A minibinder against the DUF3168 domain-containing protein of Eggerthella lenta

A tryptophan in a target loop was the landmark of this site, with two helices of an 88-residue minibinder gathered around it and extending across the neighboring strands. Nothing was measured at the bench: every structure and outcome was computed.

Target sequence: MIADEIMRASGIEHCYGGWYPKKAPAKPYAVVLDEATSRGADLKNLIEDHSVTVEVYTSKSQDPAVESVARALDAAGVPNDRSEPVWIESEKTYMTAFYYSLSVKKGI

Starting binder: SRLERYQRKAEKLFKKAKAEIEAAAEGVEDEEVVEEVREQFERRHRILLEVIENGINEGKKSDKQLQKQLKRFVVVVENMVRFLEAAQ

Computed backbone of the complex, before any changes:
Amino acid sequence: MIADEIMRASGIEHCYGGWYPKKAPAKPYAVVLDEATSRGADLKNLIEDHSVTVEVYTSKSQDPAVESVARALDAAGVPNDRSEPVWIESEKTYMTAFYYSLSVKKGI
Amino acid sequence: SRLERYQRKAEKLFKKAKAEIEAAAEGVEDEEVVEEVREQFERRHRILLEVIENGINEGKKSDKQLQKQLKRFVVVVENMVRFLEAAQ
């Protein structure tokens, strides 16, 4: 998966599915949501569209972990939209979101 | 206001999602699993509300970004429901 390759290249602790079933790990960490939808009525040439959100949780507003994710996306050549960090009081953490989309041919 | 509109959207999504979580939880025998999912669901809701409030009040989120956060919440809930269904 492209999303998995990007997160591995970033070196940031992460999970998929958009949530941790148990207590989150120590910051910095990322929570990845990769939503795939299919298009095409002909299954022989099915295209899979991925809408990906990466939420990076950090102790600092200008944490190097955010730049590690940004560099991994840049190295993969993936255009993305990065939000400014937002403080989440209930979690005592900053959160920075990256949004990107990819289209891939499934089964080739 | 813009803030109030997004808060209402988030609360509408929360109410629907809670019903879906509770319905899926009915078939789960392991009460610790159910309570962990409920805790994480409430946590994700609180995070969404803070992202909306602080994102708007500090001018840090566009409407496009806020809509993506709302959609993200819905998809995360769907994943929580699948997790509960797998635990039945």
């Amino acid at each position: 998966m492209i999303a998995d390759e990007i997160m591995r290249a970033s070196g940031i602790e992460h999970c998929y599915g958009g949530w941790y079933p148990k207590k989150a790990p120590a910051k910095p960490y990322a929570v990845v949501l990769d939503e795939a939808t299919s298009r095409g009525a002909d299954l022989k040439n099915l295209i899979e569209d991925h809408s990906v959100t990466v939420e990076v949780y950090t102790s600092k507003s200008q944490d190097p972990a955010v730049e590690s994710v940004a560099r991994a996306l840049d190295a993969a050549g993936v255009p993305n939209d990065r939000s400014e960090p937002v403080w989440i009081e209930s979690e005592k953490t900053y959160m920075t979101a990256f949004y990107y989309s990819l289209s891939v041919k499934k089964g080739i | 206001s813009r803030l109030e509109r997004y808060q209402r959207k988030a609360e509408k999504l929360f109410k629907k999602a809670k019903a879906e979580i509770e319905a899926a939880a009915e078939g789960v025998e392991d009460e610790e699993v159910v309570e962990e999912v409920r805790e994480q669901f409430e946590r994700r809701h609180r995070i969404l509300l803070e992202v909306i409030e602080n994102g708007i009040n500090e001018g840090k989120k566009s409407d496009k970004q806020l809509q993506k956060q709302l959609k993200r919440f819905v998809v995360v809930v769907e994943n929580m429901v699948r997790f509960l269904e797998a635990a039945q």

Binder helix 2 ran from that tryptophan, W19, toward target residues 87–91, while helix 3 crossed target L33, E55 and Y99. Each round mutated the parent sequence, meaning the best binder so far.

Round 1 combined R43N, K60R and V75R. R43 in helix 2 had bonded to target Y29 and E91, K60 in the connecting loop had met target E84, V86 and the P85 backbone, and V75 in helix 3 had rested on target L33 and E35. The complex showed greatly impaired predicted binding. Both new arginines formed salt bridges, but N43 only grazed target E91 and R60 lost the backbone bond, losses that may have outweighed the gains.

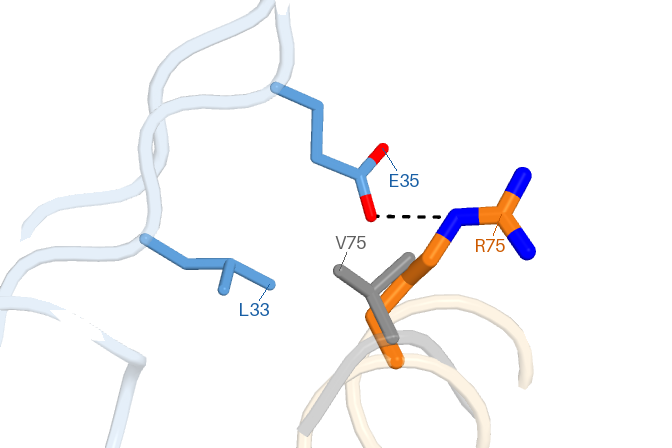
V75R beside target L33 and E35, with the old side chain gray, the new one orange and target residues blue. Here and below, any dashes link polar atoms that lie close in one sampled model; the discussion ignores those that don't recur across predictions.

Round 2 tried R44K in helix 2, where arginine had paired with target E55 and hydrogen-bonded to Y57. Predicted affinity came out ahead, and this became the parent sequence. The lysine bonded to the target's G18 backbone and lay against W19, so its smaller charged tip perhaps fitted better beside that loop.

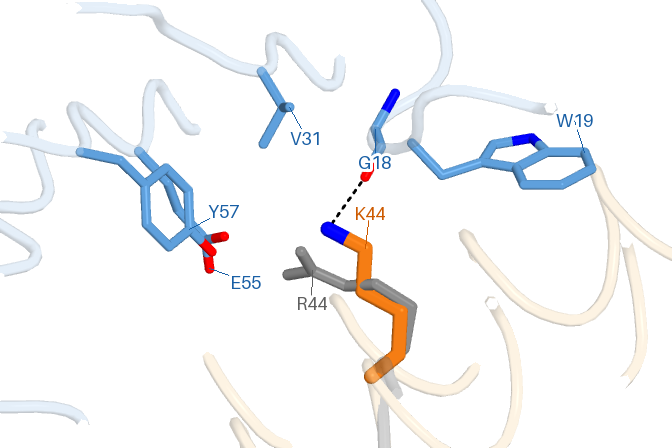
R44K among target G18, W19, E55 and Y57.

Round 3 made Q69E, R72V and N79R in helix 3. Q69 had bonded to target E55 and Y99, R72 had contacted target G18, L33, T53 and E55, and N79 had bonded to the target's G17 backbone. The computed verdict was favorable, and all three were carried forward. E69 held target Y99 despite the like charge of E55 nearby, V72 stayed on target L33 and T53, and R79 reached the target's D34 backbone. Binder K61 also gained a bond to Y99. No single mutation could be credited.

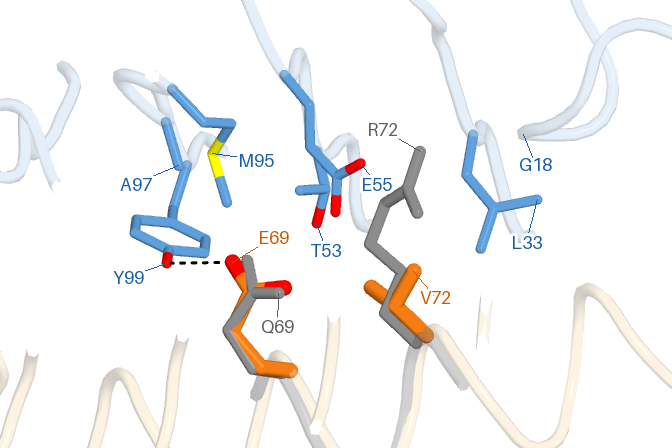
R72V and Q69E facing target L33, T53, E55 and Y99.

Round 4 paired E50K with R79Y. E50 in helix 2 had leaned on target I88 and E89, bonding to the E89 and S90 backbone and the S90 side chain; R79 had held the target's D34 backbone. By the prediction, recognition probably suffered badly. K50 kept only target I88, and Y79 settled on target G17 and L33. Lysine cannot accept hydrogen bonds as glutamate does, a plausible cause, though the tyrosine may have contributed.

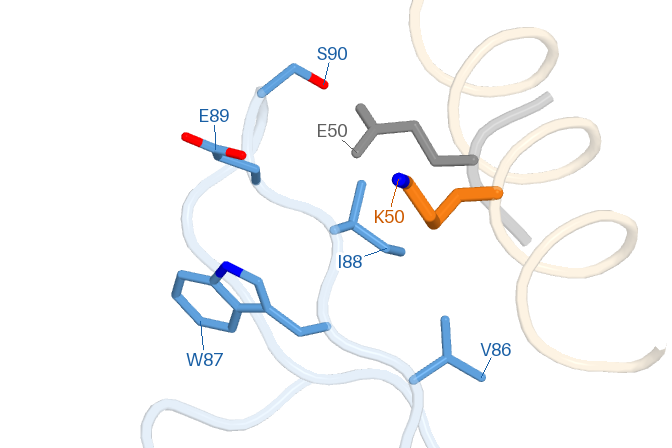
E50K near target I88, E89 and S90.

Round 5 introduced R46K, I47G and E50R along helix 2. R46 had skimmed target S90 and E91, I47 had covered target I88 and E91, and E50 had made the bonds just described. Modelled binding was severely impaired. The binder could not be placed reliably, so blaming the lost carboxylate or hydrophobic packing remained conjecture.

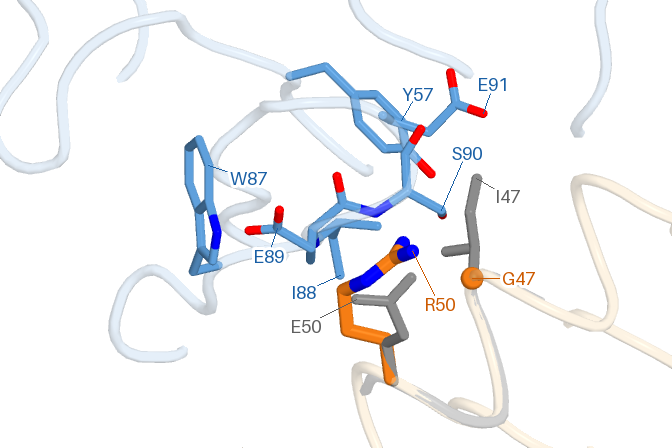
E50R and I47G laid onto the earlier design's pose, near target I88, E89, S90 and E91.

Round 6 tested V76T in helix 3, where valine had touched target G18, W19 and L33. Predicted affinity came out about even, and the parent sequence stayed. Threonine, similar in shape, kept G18 and W19, which apparently sufficed.

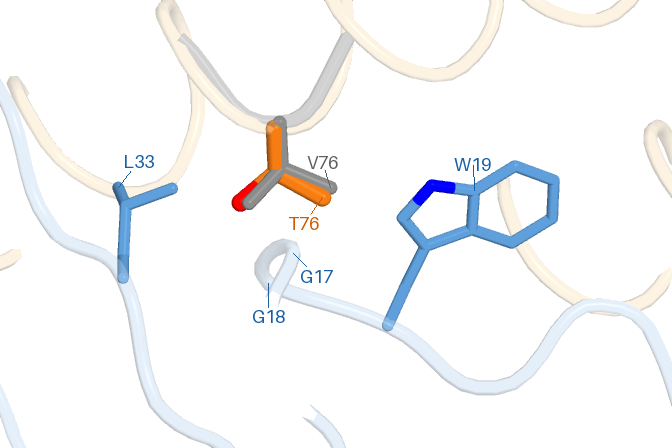
V76T beside target G18, W19 and L33.

Round 7 made Q40G in helix 2, removing a side chain that had lain on target W19 and bonded to the K22 backbone. The computed verdict was neutral. Glycine scarcely reached W19, and binder R43 traded target Y29 and E91 for the Y20 backbone. Binder R46 took over the E91 salt bridge, possibly compensating.

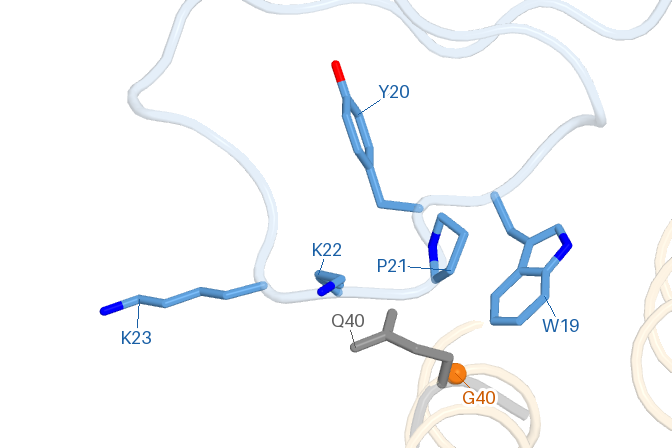
Q40G along the target loop from W19 to K23.

Round 8 tried E36V in helix 2, where glutamate had rested against target K22. Modelled recognition was probably left intact. Valine sat on target P21 instead, seemingly a fair exchange.

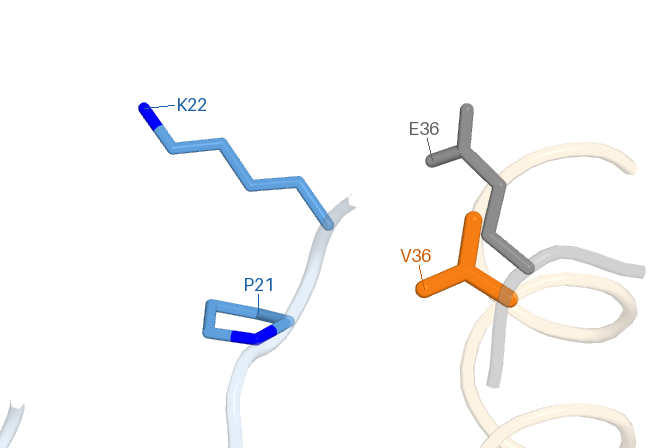
E36V next to target P21 and K22.

Round 9 combined V76T with R79N, changing the valine on target G18, W19 and L33 and the arginine bonded to target D34. The complex showed improved predicted binding, and both entered the parent sequence. T76 kept G18 and W19, the restored N79 regained the target's G17 backbone, and binder F83 recovered a contact with target P21. Since V76T alone had been neutral, the gain likely came from the asparagine or from the pairing.

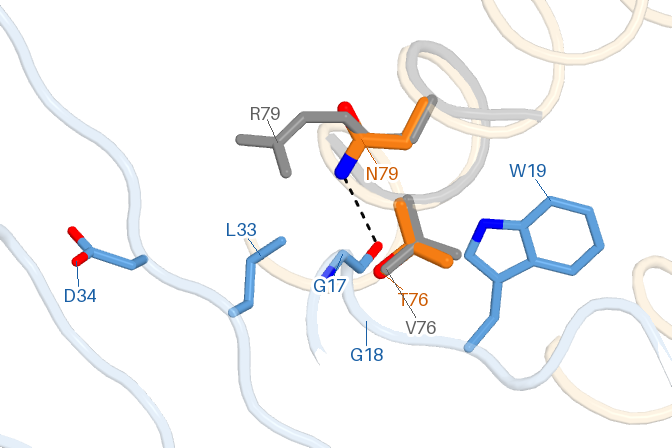
V76T and R79N among target G17, G18, W19, L33 and D34.

Round 10 made K44E and N79Q. K44 by then joined the target's G18 backbone and E55, while N79 held target G17. Predicted affinity came out far behind. E44 hardly touched the target, Q79 lost the backbone bond, and binder V37 left target W19. An acid near E55 and an overlong amide could each have hurt.

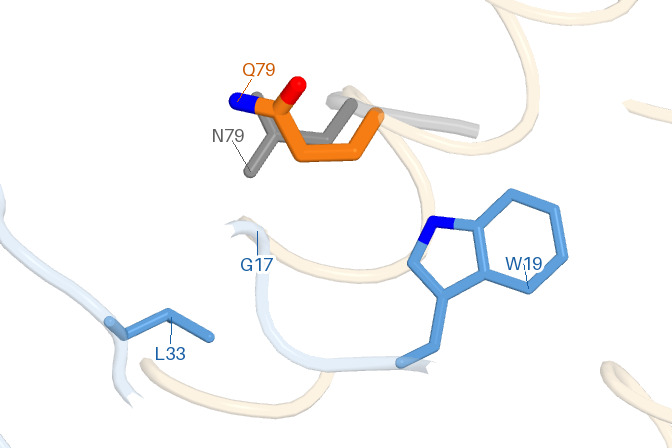
N79Q near target G17, W19 and L33.

Round 11 tested K68L in helix 3, where lysine had lain against target Y99. The computed verdict was neutral. Leucine made the same contact, suggesting that the charge mattered little.

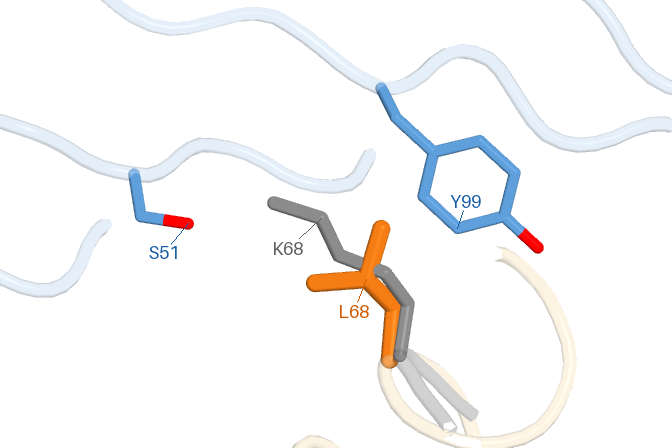
K68L beside target S51 and Y99.

Round 12 paired V75T with F83Q in helix 3. V75 had touched target L33, and F83 target W19 and P21. Recognition, as modelled, probably held steady. T75 added a hydrogen bond to target E35, while Q83 kept W19 but lost P21; the effects may have been small or offsetting.

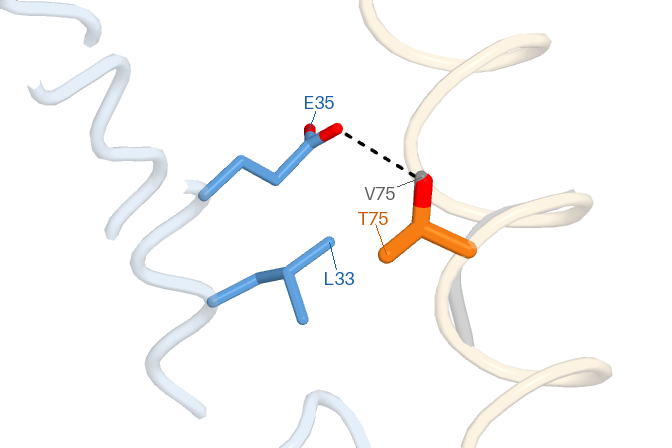
V75T facing target L33 and E35.

Round 13 returned to the lysine on target Y99 with K68Q. Predicted binding was essentially unchanged. Glutamine kept Y99 and added hydrogen bonds to target S51 and T53, which perhaps merely replaced bonds to water.

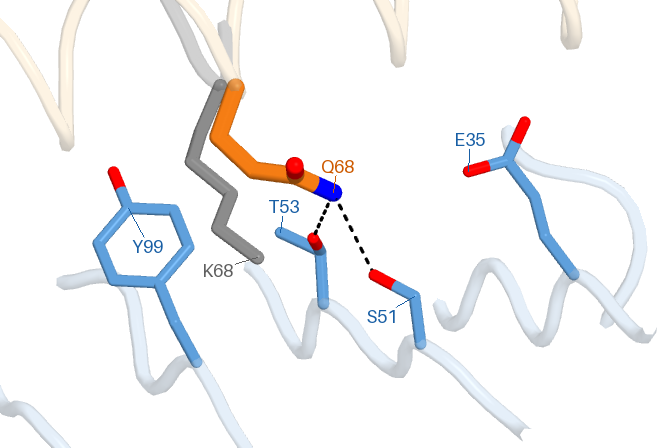
K68Q among target S51, T53 and Y99.

Round 14 tried K60M, replacing the loop lysine that had contacted target E84, V86 and the P85 backbone. Expected affinity came out about level. Methionine preserved the packing without the backbone bond, so that bond looked dispensable.

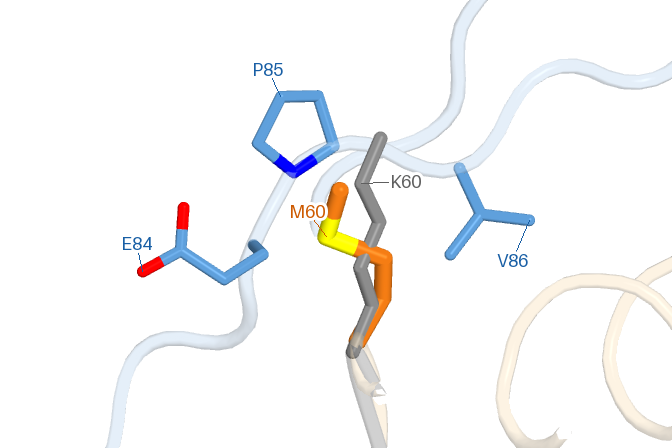
K60M against target E84, P85 and V86.

Round 15 made R43A, I47A and E69L. R43 had engaged target Y29 and E91, I47 target I88 and E91, and E69 target Y99. The computed verdict was unfavorable. A43 and L69 made only glancing contact, A47 retained just I88, and the salt bridge from binder K44 to target E55 disappeared. The combined losses probably outweighed any relief from removing an acid near E55.

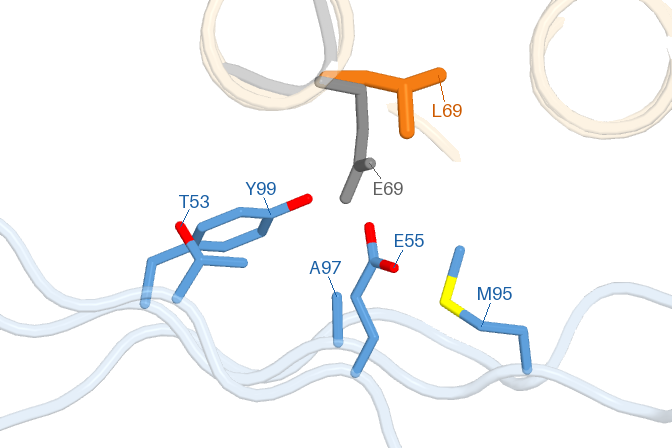
E69L near target E55, M95 and Y99.

Round 16 combined Q40N, I47V and K60Q, at positions that had touched target W19, target I88 and E91, and target residues 84–86, respectively. Predicted recognition probably remained intact. N40 kept W19, V47 kept I88, and Q60 reproduced the lysine's contacts, which likely explained the tolerance.

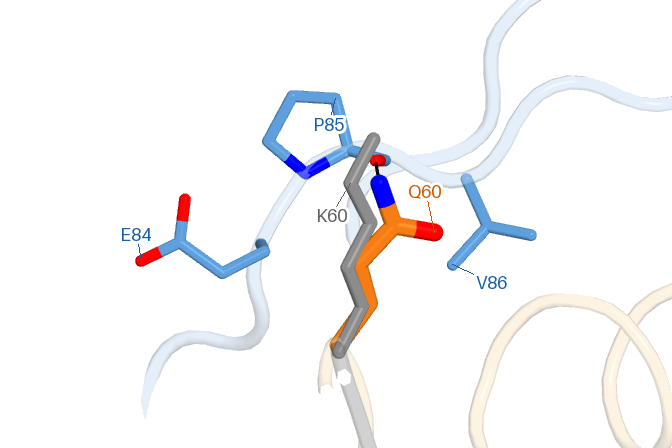
K60Q beside target E84, P85 and V86.

Round 17 introduced G55M, Q65L and N79S. G55 in helix 2 had brushed target V86, Q65 in helix 3 had bonded to target D81 while touching S83 and Y99, and N79 had held target G17. The complex showed much weaker predicted binding. M55 pressed on V86 and L65 lost the D81 bond, whereas S79 kept G17 and added a bond to target W19. Binder K60 and K61 both lost contacts, so methionine may have crowded the loop, though the cause was not isolated.

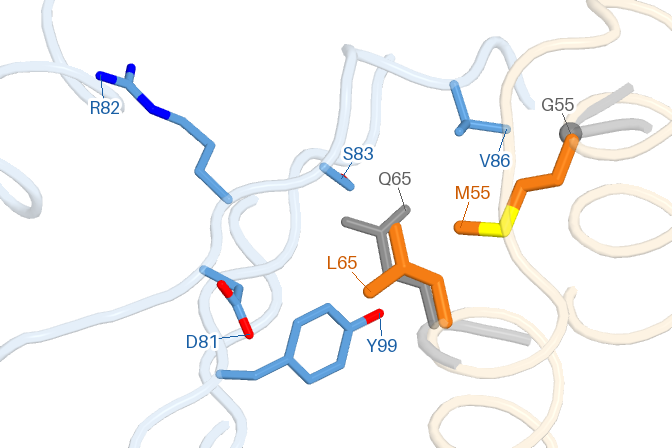
Q65L and G55M among target D81, S83, V86 and Y99.

Round 18 made E36K, K60H and E69N, where the old residues had met target K22, target residues 84–86 and target Y99, respectively. Predicted affinity came out behind. K36 only grazed target P21, H60 lost the backbone bond, and N69 kept its bond to Y99 without the packing. Binder K61 also lost its bond to target S83. Several small losses may have added up.

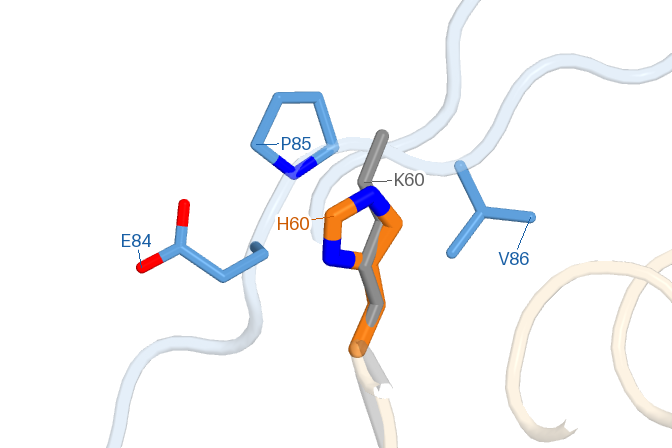
K60H next to target E84, P85 and V86.

The best design was the one from round 9, carrying R44K, Q69E, R72V and V76T. It was predicted to bind far better than the start, with a confidently modelled interface.

Final binder: SRLERYQRKAEKLFKKAKAEIEAAAEGVEDEEVVEEVREQFERKHRILLEVIENGINEGKKSDKQLQKELKVFVVTVENMVRFLEAAQ

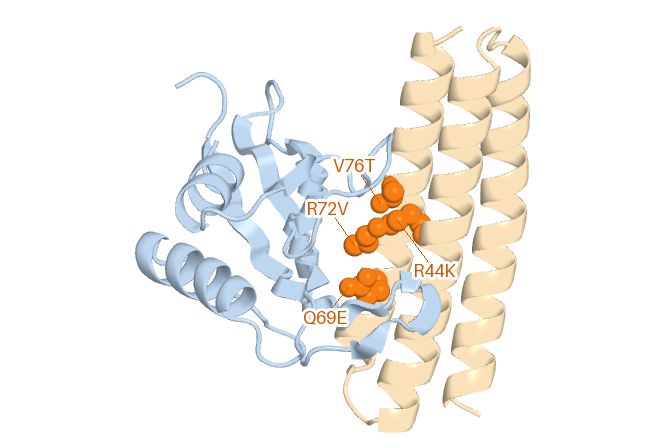
The whole final complex, with the target pale blue, the binder pale orange and side chains that differ from the start as orange spheres.

The predictions favored a binder that surrounded target W19 with V37, Q40, T76, M80 and F83, and bonded to that loop's backbone through lysine at 44 and asparagine at 79. Elsewhere they favored arginine at 43 for target Y29 and E91, a branched hydrophobe at 47 on target I88, glutamate at 50 for the target's E89 and S90 backbone, glutamine at 65 for target D81, glutamate at 69 on target Y99, and valine at 72 over target L33. Only the preference at 44 was established by a single mutation. Binder positions 36, 40, 60 and 68 each tolerated substitution, and extra hydrogen bonds did not guarantee a predicted gain. The changes to avoid, all seen only in combinations, were charge reversal at 44 or 50, cutting back 43 and 47 together, and bulk at 55 alongside a nonpolar residue at 65.